Client: The target is an endodeoxyribonuclease with this sequence: MSGLTIDMPLPPSVNNLFTNLKGGGRAKSAVYKAWIEEARWHVMIAWRNAGKPEWPAETPMRLDMRLGIEGRRRDCSNCVKAIEDLLVKNLPVPDDCWNDAGSWQRDETIPGLARVTIAALEQGGSG

The starting binder is a nanobody, numbered sequentially along its chain: QVQLQESGGGLVQAGGSLRLSCAASGNIFSLNVMGWYRQAPGKEREFVAAITWSGASAYADSVKGRFTISRDNAKNTVYLQMNSLKPEDTAVYYCASPGYLYWGQGTQVTVSS

The predicted pose of the binder on its target:
């Protein structure tokens, strides 16, 4: 089974994801909420264009990312988590499909973007 | 600030065609999803089509096969080609960048039977 590739805007930096609430707790920041809405459209368009692939609940999944983080920042794990959360909420993937993650790397040739590839591990030779 | 300006609306007979244009100002549109929405009198605004910066597109079921969204990133312009128009397509059509909540003023499309 071939993978689904999604290009989306890079998530905000980790310091800009959440706002502390009065009295304790945290809420998503305005900039993070805006990113969620824009990135959701990228996910849904790519998914529809791929023929709306579905993955059964027991399908092990991998997730590979190229992250357009510029300069010497080492912000990749923050971006990975935000993207994982977005994908789980917007695609018909199993909630546990990201337990083993996959790979990610910085890619300064795509500044400001995240290129995400989702694939099932093959279980019977279908593609 | 970002501004969106639609054009190309008008009156057309059923079965006819129209091409809408949306000119966008501002540099953030090179990475944004752009879309078209419409609102008929007394109805909620509904999704029509959306397109990514790289040209991937999606459509509402009611317009698939009849409408085509496209974009010219060099001109910061999004198009909606509407073919085989029906009276139920009558609405104000809005260009939008939905992730950043920018909307145009709308252009009227009226399809007569």
């Amino acid at each position: 089974m071939s993978g689904l590739t999604i290009d989306m805007p890079l998530p905000p930096s980790v310091n800009n994801l959440f706002t502390n609430l009065k009295g304790g707790g945290r809420a998503k920041s305005a900039v993070y909420k805006a990113w969620i809405e824009e990135a959701r459209w990228h996910v849904m368009i790519a998914w529809r264009n791929a023929g709306k692939p579905e993955w059964p609940a027991e399908t092990p999944m991998r997730l590979d990312m190229r992250l357009g983080i510029e300069g010497r920042r080492r912000d990749c794990s923050n971006c990975v988590k935000a993207i994982e959360d977005l994908l789980v909420k917007n695609l018909p993937v199993p909630d546990d499909c990201w337990n083993d993650a996959g790979s990610w790397q910085r890619d300064e040739t795509i500044p400001g973007l995240a290129r995400v590839t989702i694939a099932a591990l093959e279980q019977g030779g279908s593609g | 600030q970002v501004q969106l300006q639609e054009s190309g609306g008008g009156l057309v007979q059923a079965g006819g065609s129209l091409r809408l244009s949306c000119a966008a100002s501002g540099n953030i549109f090179s990475l944004n999803v752009m879309g078209w929405y419409r609102q008929a009198p007394g109805k909620e605004r509904e999704f029509v089509a959306a397109i990514t910066w790289s040209g991937a597109s999606a459509y509402a079921d009611s317009v698939k096969g009849r409408f085509t969204i496209s974009r010219d990133n060099a001109k910061n312009t999004v198009y909606l080609q509407m073919n085989s128009l029906k009276p139920e397509d009558t609405a104000v059509y809005y260009c939008a960048s939905p992730g950043y909540l920018y909307w145009g003023q709308g252009t009227q499309v009226t399809v007569s039977s």

Where does it sit?

Consultant: Mainly against a target helix bearing E38, W41, H42 and I45. Binder V33, F47, A50 and P98 gather around target W41, and the backbone of V33 hydrogen-bonds to target E38. All structures and outcomes here are computed predictions, untested by experiment.

Client: Round 1 changes the binder from N to S at position 32 and P to Y at position 98. What happens?

Consultant: N32 in CDR1 rests against target E38, and P98 in CDR3 against target W41. Predicted affinity falls, so the starting design remains the incumbent, our best so far. The variant has no reliable placement, and neither change can be blamed alone.

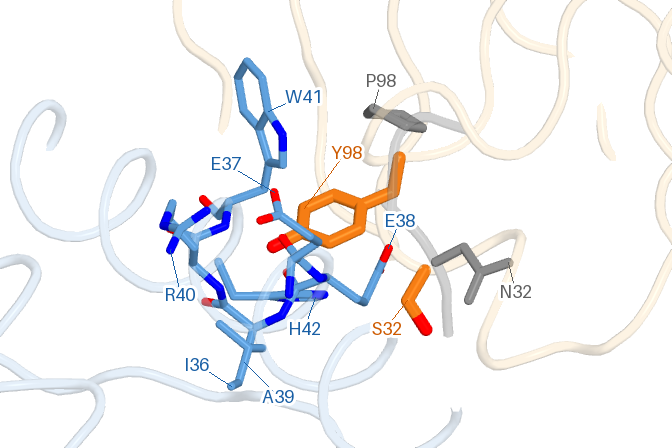
Changes at binder positions 32 and 98, overlaid on the incumbent's pose near target E38 and W41, with old side chains gray, new ones orange and target residues blue. In every panel, a dashed line is a polar contact in that particular model; the text counts only contacts that most of the models share.

Client: What about V to P at position 33, with P to Y at position 98?

Consultant: V33 in CDR1 contacts target E38, W41 and H42, while P98 meets W41. This is a poorer predicted binder, with no dependable pose. Proline lacks a backbone NH, which might cost the hydrogen bond to target E38.

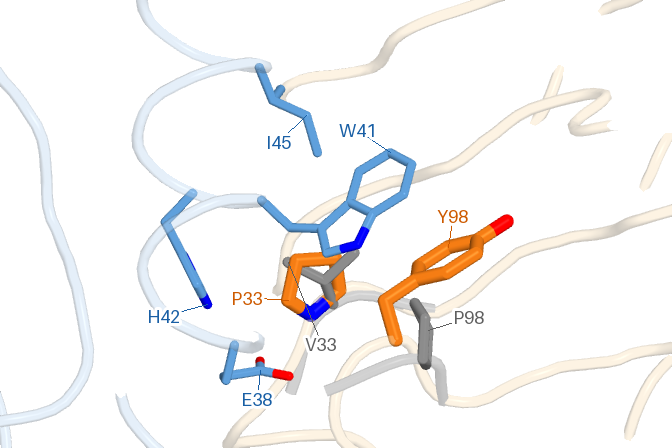
Proline at binder position 33 and tyrosine at 98, overlaid near target E38, W41 and H42.

Client: And V to F at position 33, with A to V at position 58?

Consultant: V33 sits against the target helix, and A58 in CDR2 grazes target I45 and R48. Predicted affinity falls. The placement is uncertain, though both replacements are larger, so crowding is plausible.

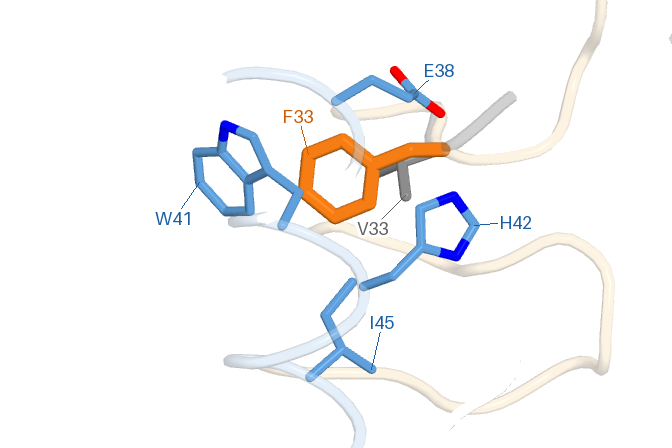
Phenylalanine at binder position 33, overlaid near target E38, W41 and H42.

Client: How does V to M at position 33 do alone?

Consultant: It replaces the same valine beside target E38, W41 and H42, and gives a poorer predicted binder. No trustworthy pose emerges. Perhaps a longer side chain fits badly here even when flexible.

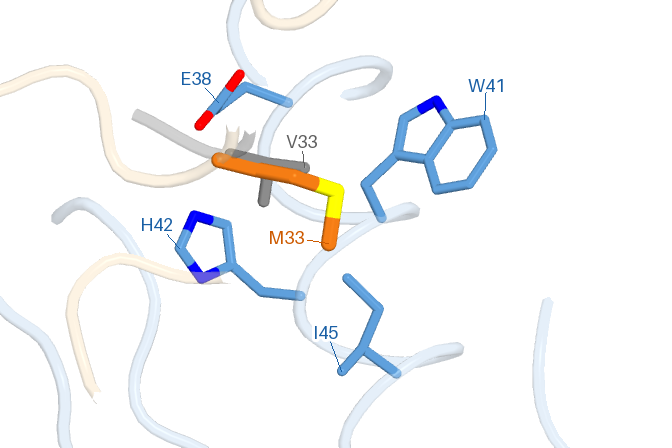
Methionine at binder position 33, overlaid near target E38, W41 and H42.

Client: Round 5 is A to H at position 56.

Consultant: A56 in CDR2 lightly brushes target I45 and N49. Predicted affinity falls. Histidine's ring may be awkward there, but without a settled pose that is conjecture.

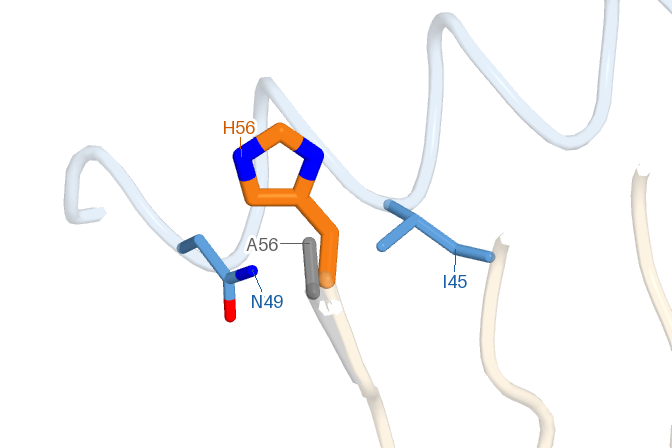
Histidine at binder position 56, overlaid near target I45 and N49.

Client: What does G to L at position 99 do?

Consultant: G99 in CDR3 skims target A34, E37 and E38. The variant is a poorer predicted binder and cannot be placed reliably. The loop may need glycine's small size or backbone freedom.

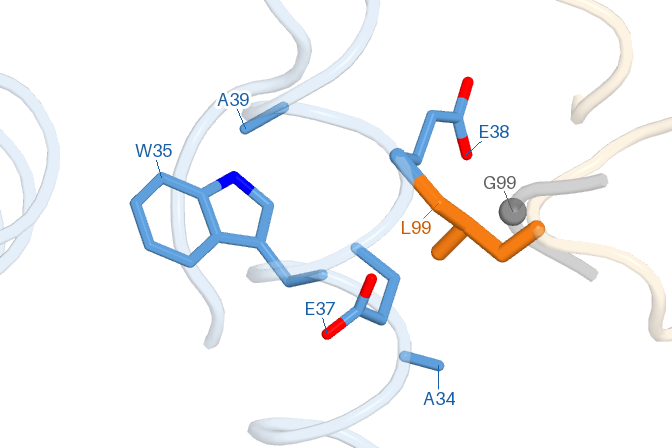
Leucine at binder position 99, with target A34, E37 and E38.

Client: And P to W at position 98, with Y to H at position 100?

Consultant: P98 lies against target W41, while its CDR3 neighbor Y100 has no consistent target contact. Predicted affinity falls, and the pose is unresolved. Losing proline's rigidity could matter, though this pair does not isolate it.

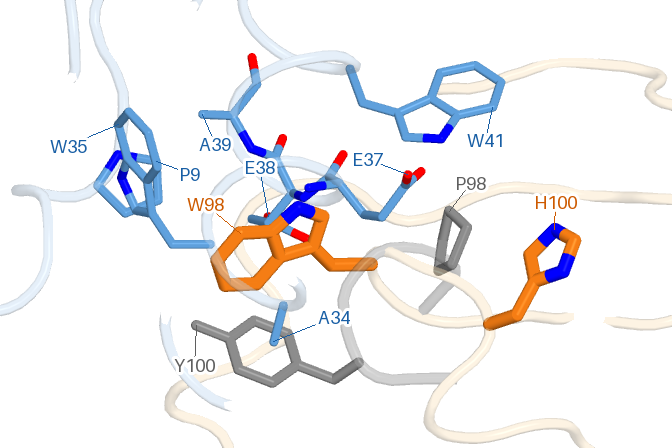
Tryptophan at binder position 98 and histidine at 100, overlaid near target E37, E38 and W41.

Client: Round 8 pairs S to N at position 54 with P to H at position 98.

Consultant: S54 in CDR2 has no lasting partner, and P98 has target W41. The result is a poorer predicted binder with no clear placement. A larger ring may substitute badly for compact proline.

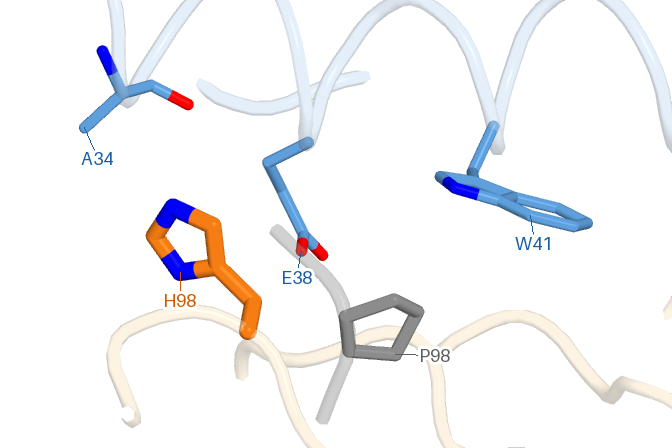
Histidine at binder position 98, overlaid near target A34, E38 and W41.

Client: What about A to N at position 56 and Y to K at position 59?

Consultant: In CDR2, A56 just reaches target I45 and N49, and Y59 target R48. Predicted affinity is about level, so the incumbent stays. N56 grazes target I45, K59 holds no steady contact, and binder N32 gains a backbone hydrogen bond to target E38. Small gains and losses may cancel.

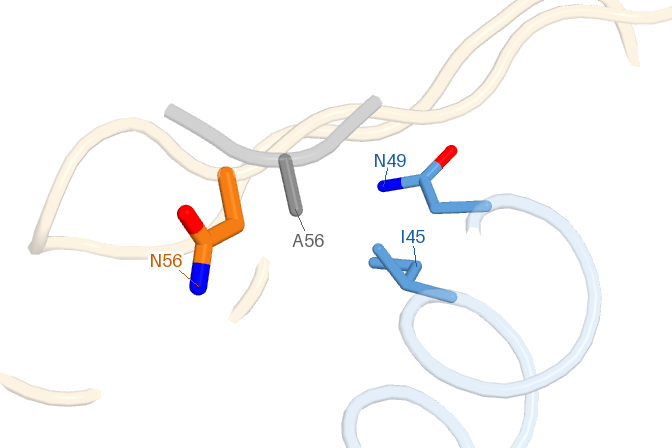
Asparagine at binder position 56, with target I45 and N49.

Client: Round 10 is V to A at position 33.

Consultant: V33 touches target E38, W41 and H42, besides making its backbone hydrogen bond. Predicted affinity rises, and this becomes the incumbent. A33 keeps that bond to target E38 but packs only against W41. Binder N32 gains a hydrogen bond to target E38 and P98 now leans on it too, while binder F47 leaves target W41. The smaller side chain probably lets neighboring loops settle closer to the helix.

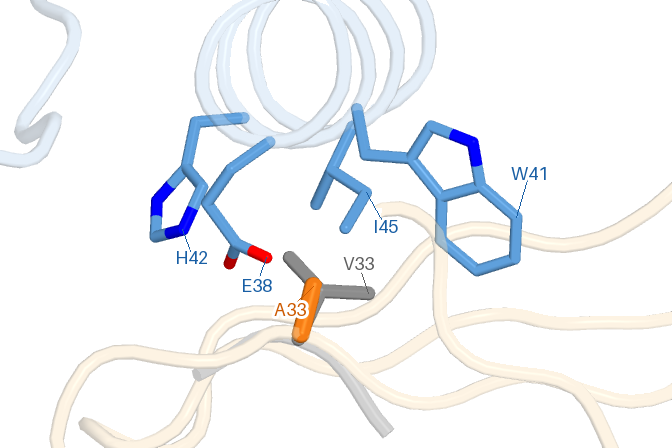
Alanine at binder position 33, with target E38, W41 and H42.

Client: From there, A to Y at position 33 and W to Y at position 53?

Consultant: A33 holds target E38 and W41, and W53 in CDR2 brushes target L113. Predicted affinity falls sharply, with no credible pose. That fits limited room at position 33, although the other change may contribute.

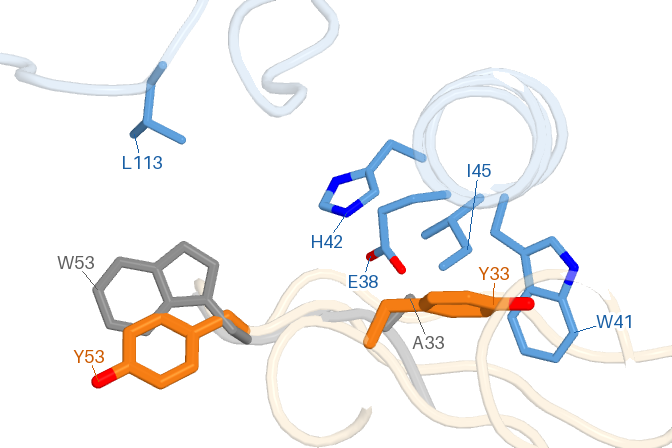
Tyrosines at binder positions 33 and 53, overlaid near target E38, W41 and L113.

Client: And A to V at position 33, with P to Y at position 98?

Consultant: Both old residues contact target E38 and W41. This is a much poorer predicted binder, and its placement is uncertain. Restoring valine undoes the earlier gain, and tyrosine may add crowding.

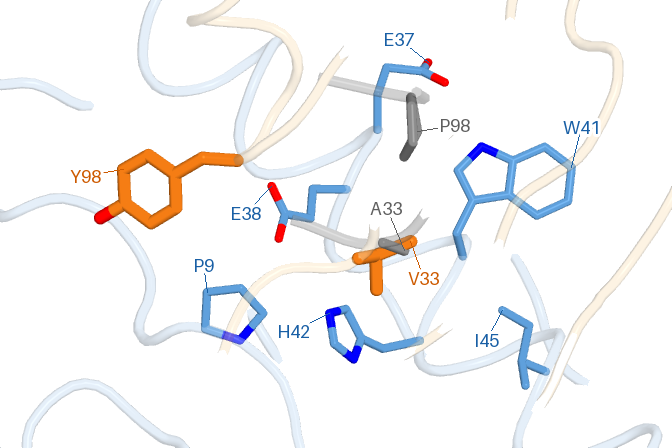
Valine at binder position 33 and tyrosine at 98, with target E38, W41 and H42.

Client: How does A to F at position 50 fare?

Consultant: A50 in CDR2 nestles against target W41 and I45. Predicted affinity falls steeply. No firm pose results, but the likely explanation is that a phenyl ring cannot fit where a methyl group sits.

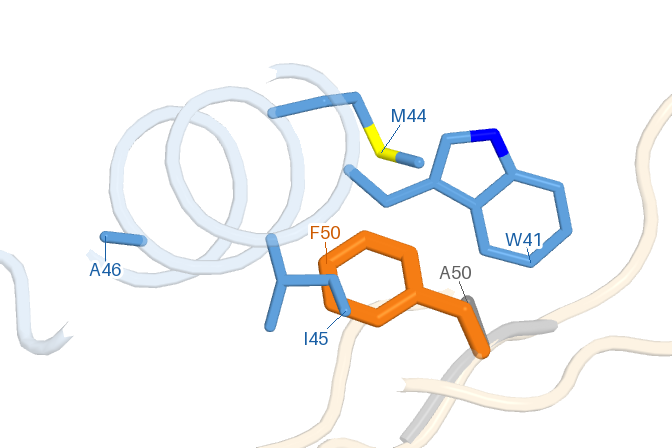
Phenylalanine at binder position 50, overlaid near target W41, M44 and I45.

Client: Round 14 has T to M at position 52 and P to L at position 98.

Consultant: Binder T52 in CDR2 lies against target H42 and I45, and P98 against target E38 and W41. Together the changes make a far poorer predicted binder, without a reliable pose. Either longer side chain could disturb close packing.

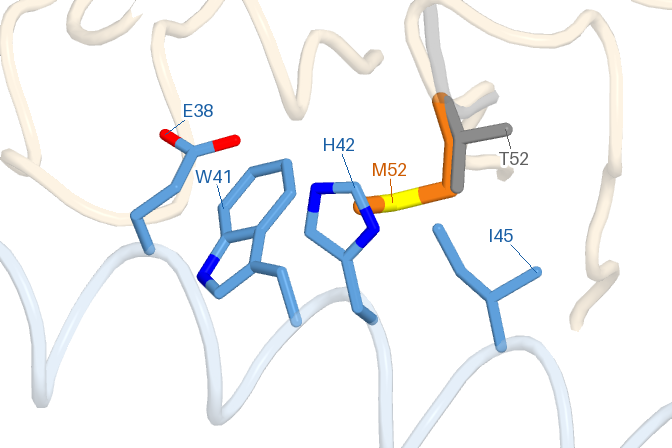
Methionine at binder position 52, overlaid near target H42 and I45.

Client: What about L to G at position 31 and L to F at position 101?

Consultant: L31 in CDR1 contacts target P9 and L113 and makes a backbone hydrogen bond to target H42. L101 in CDR3 has no stable contact. The pair gives a better predicted binder, and both changes join A33 in the incumbent. F101 packs against target W41, while G31 only grazes target E38 and binder N32 loses its hydrogen bond there. The aromatic contact may outweigh those losses, or glycine may relax the loop; the two effects cannot be separated.

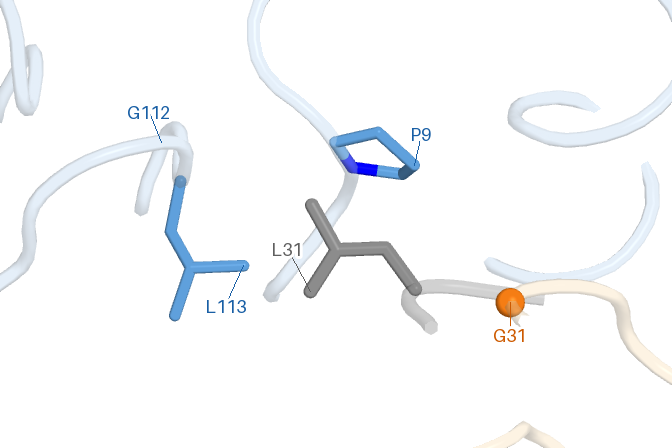
Glycine at binder position 31, with target P9, G112 and L113.

Client: And N to Y at position 32?

Consultant: N32 now only skims target E38. Predicted affinity falls a long way. Y32 does pack against E38, but binder S57 loses its backbone hydrogen bond to target N49, and P98 its packing on target E37. The ring seems to gain a local contact by shifting the binder elsewhere.

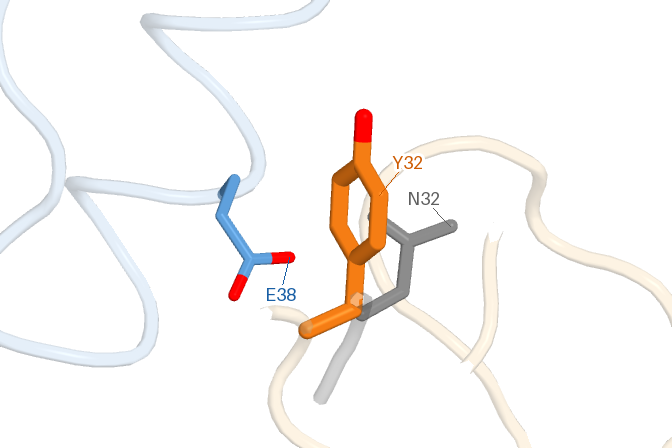
Tyrosine at binder position 32, with target E38.

Client: Round 17 combines N to Y at position 32 with P to I at position 98.

Consultant: N32 brushes target E38, while P98 contacts target E37, E38 and W41. This is a much poorer predicted binder than the incumbent, with an unresolved pose. Tyrosine alone is already costly, so isoleucine's share is unknown.

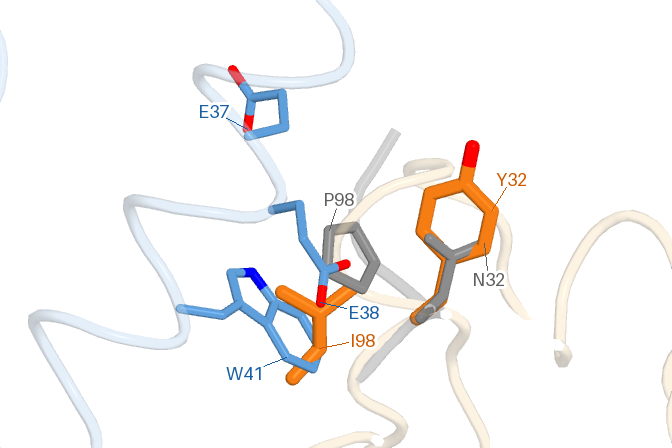
Tyrosine at binder position 32 and isoleucine at 98, overlaid near target E37, E38 and W41.

Client: What of S to R at position 54 and Y to T at position 100?

Consultant: Neither old residue touches the target consistently. Predicted affinity rises, and both changes enter the incumbent. R54 packs against target L113, while T100 remains without a steady partner. Arginine's long aliphatic stem may supply the reach that serine lacks, though an indirect effect of threonine is possible.

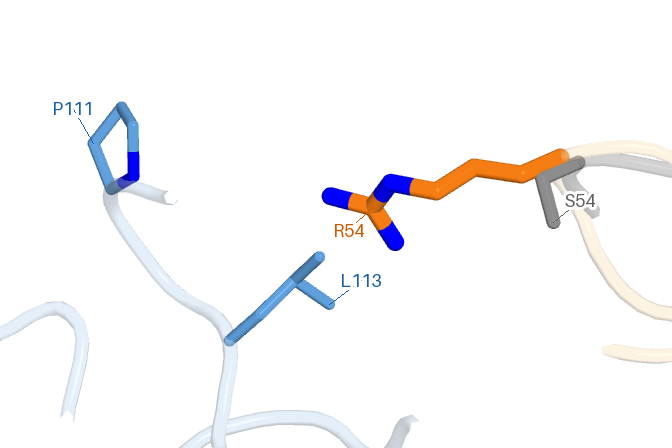
Arginine at binder position 54, with target P111 and L113.

Client: And G to Y at position 35, with G to A at position 99?

Consultant: G35 in CDR1 just reaches target W41, and G99 target E37. Predicted affinity falls heavily, leaving no dependable pose. Tyrosine may take space that target W41 needs, or alanine may strain CDR3.

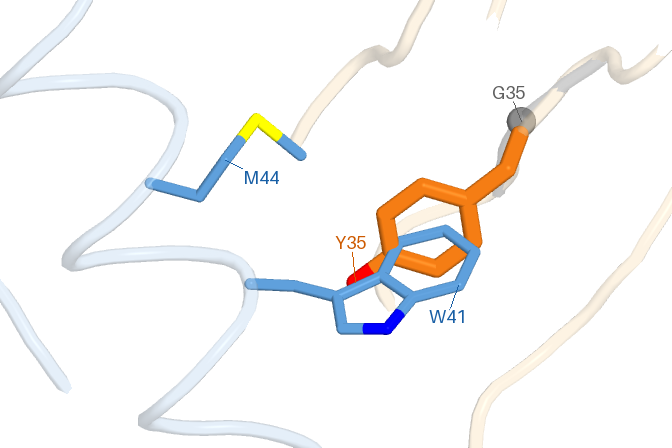
Tyrosine at binder position 35, overlaid near target W41 and M44.

Client: Which design comes out best overall?

Consultant: The incumbent from round 18, a far better predicted binder than the start, though its interface is modelled with only moderate confidence. It carries G31, A33, R54, T100 and F101: QVQLQESGGGLVQAGGSLRLSCAASGNIFSGNAMGWYRQAPGKEREFVAAITWRGASAYADSVKGRFTISRDNAKNTVYLQMNSLKPEDTAVYYCASPGTFYWGQGTQVTVSS

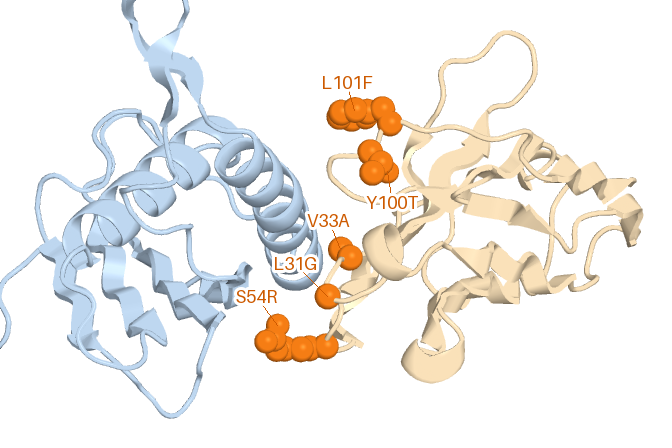
The final complex, with the target pale blue, the binder pale orange and side chains differing from the start as orange spheres.

Client: So what does this target want from a binder?

Consultant: The predictions favor compact side chains around target W41: binder A33, A50 and P98, alongside the aromatic framework residue Y37. Small binder residues A50, T52 and A58 cover target I45, while backbone hydrogen bonds link A33 to target E38 and S57 to target N49. Binder N32 also rests on target E38.

Longer or charged side chains suit the edges. Binder F47 meets target M44 and R48, binder D61 forms a salt bridge with target K52, and R54 reaches target L113. G31, F101, R54 and T100 are supported only in pairs, and F101's packing on target W41 is not among the final design's main contacts.

The predictions disfavor added bulk at binder positions 32, 33, 50 and 99. Keeping G35, T52 and P98 also looks prudent, although their replacements always come with another change. Above all, they favor leaving room for the target helix and its W41.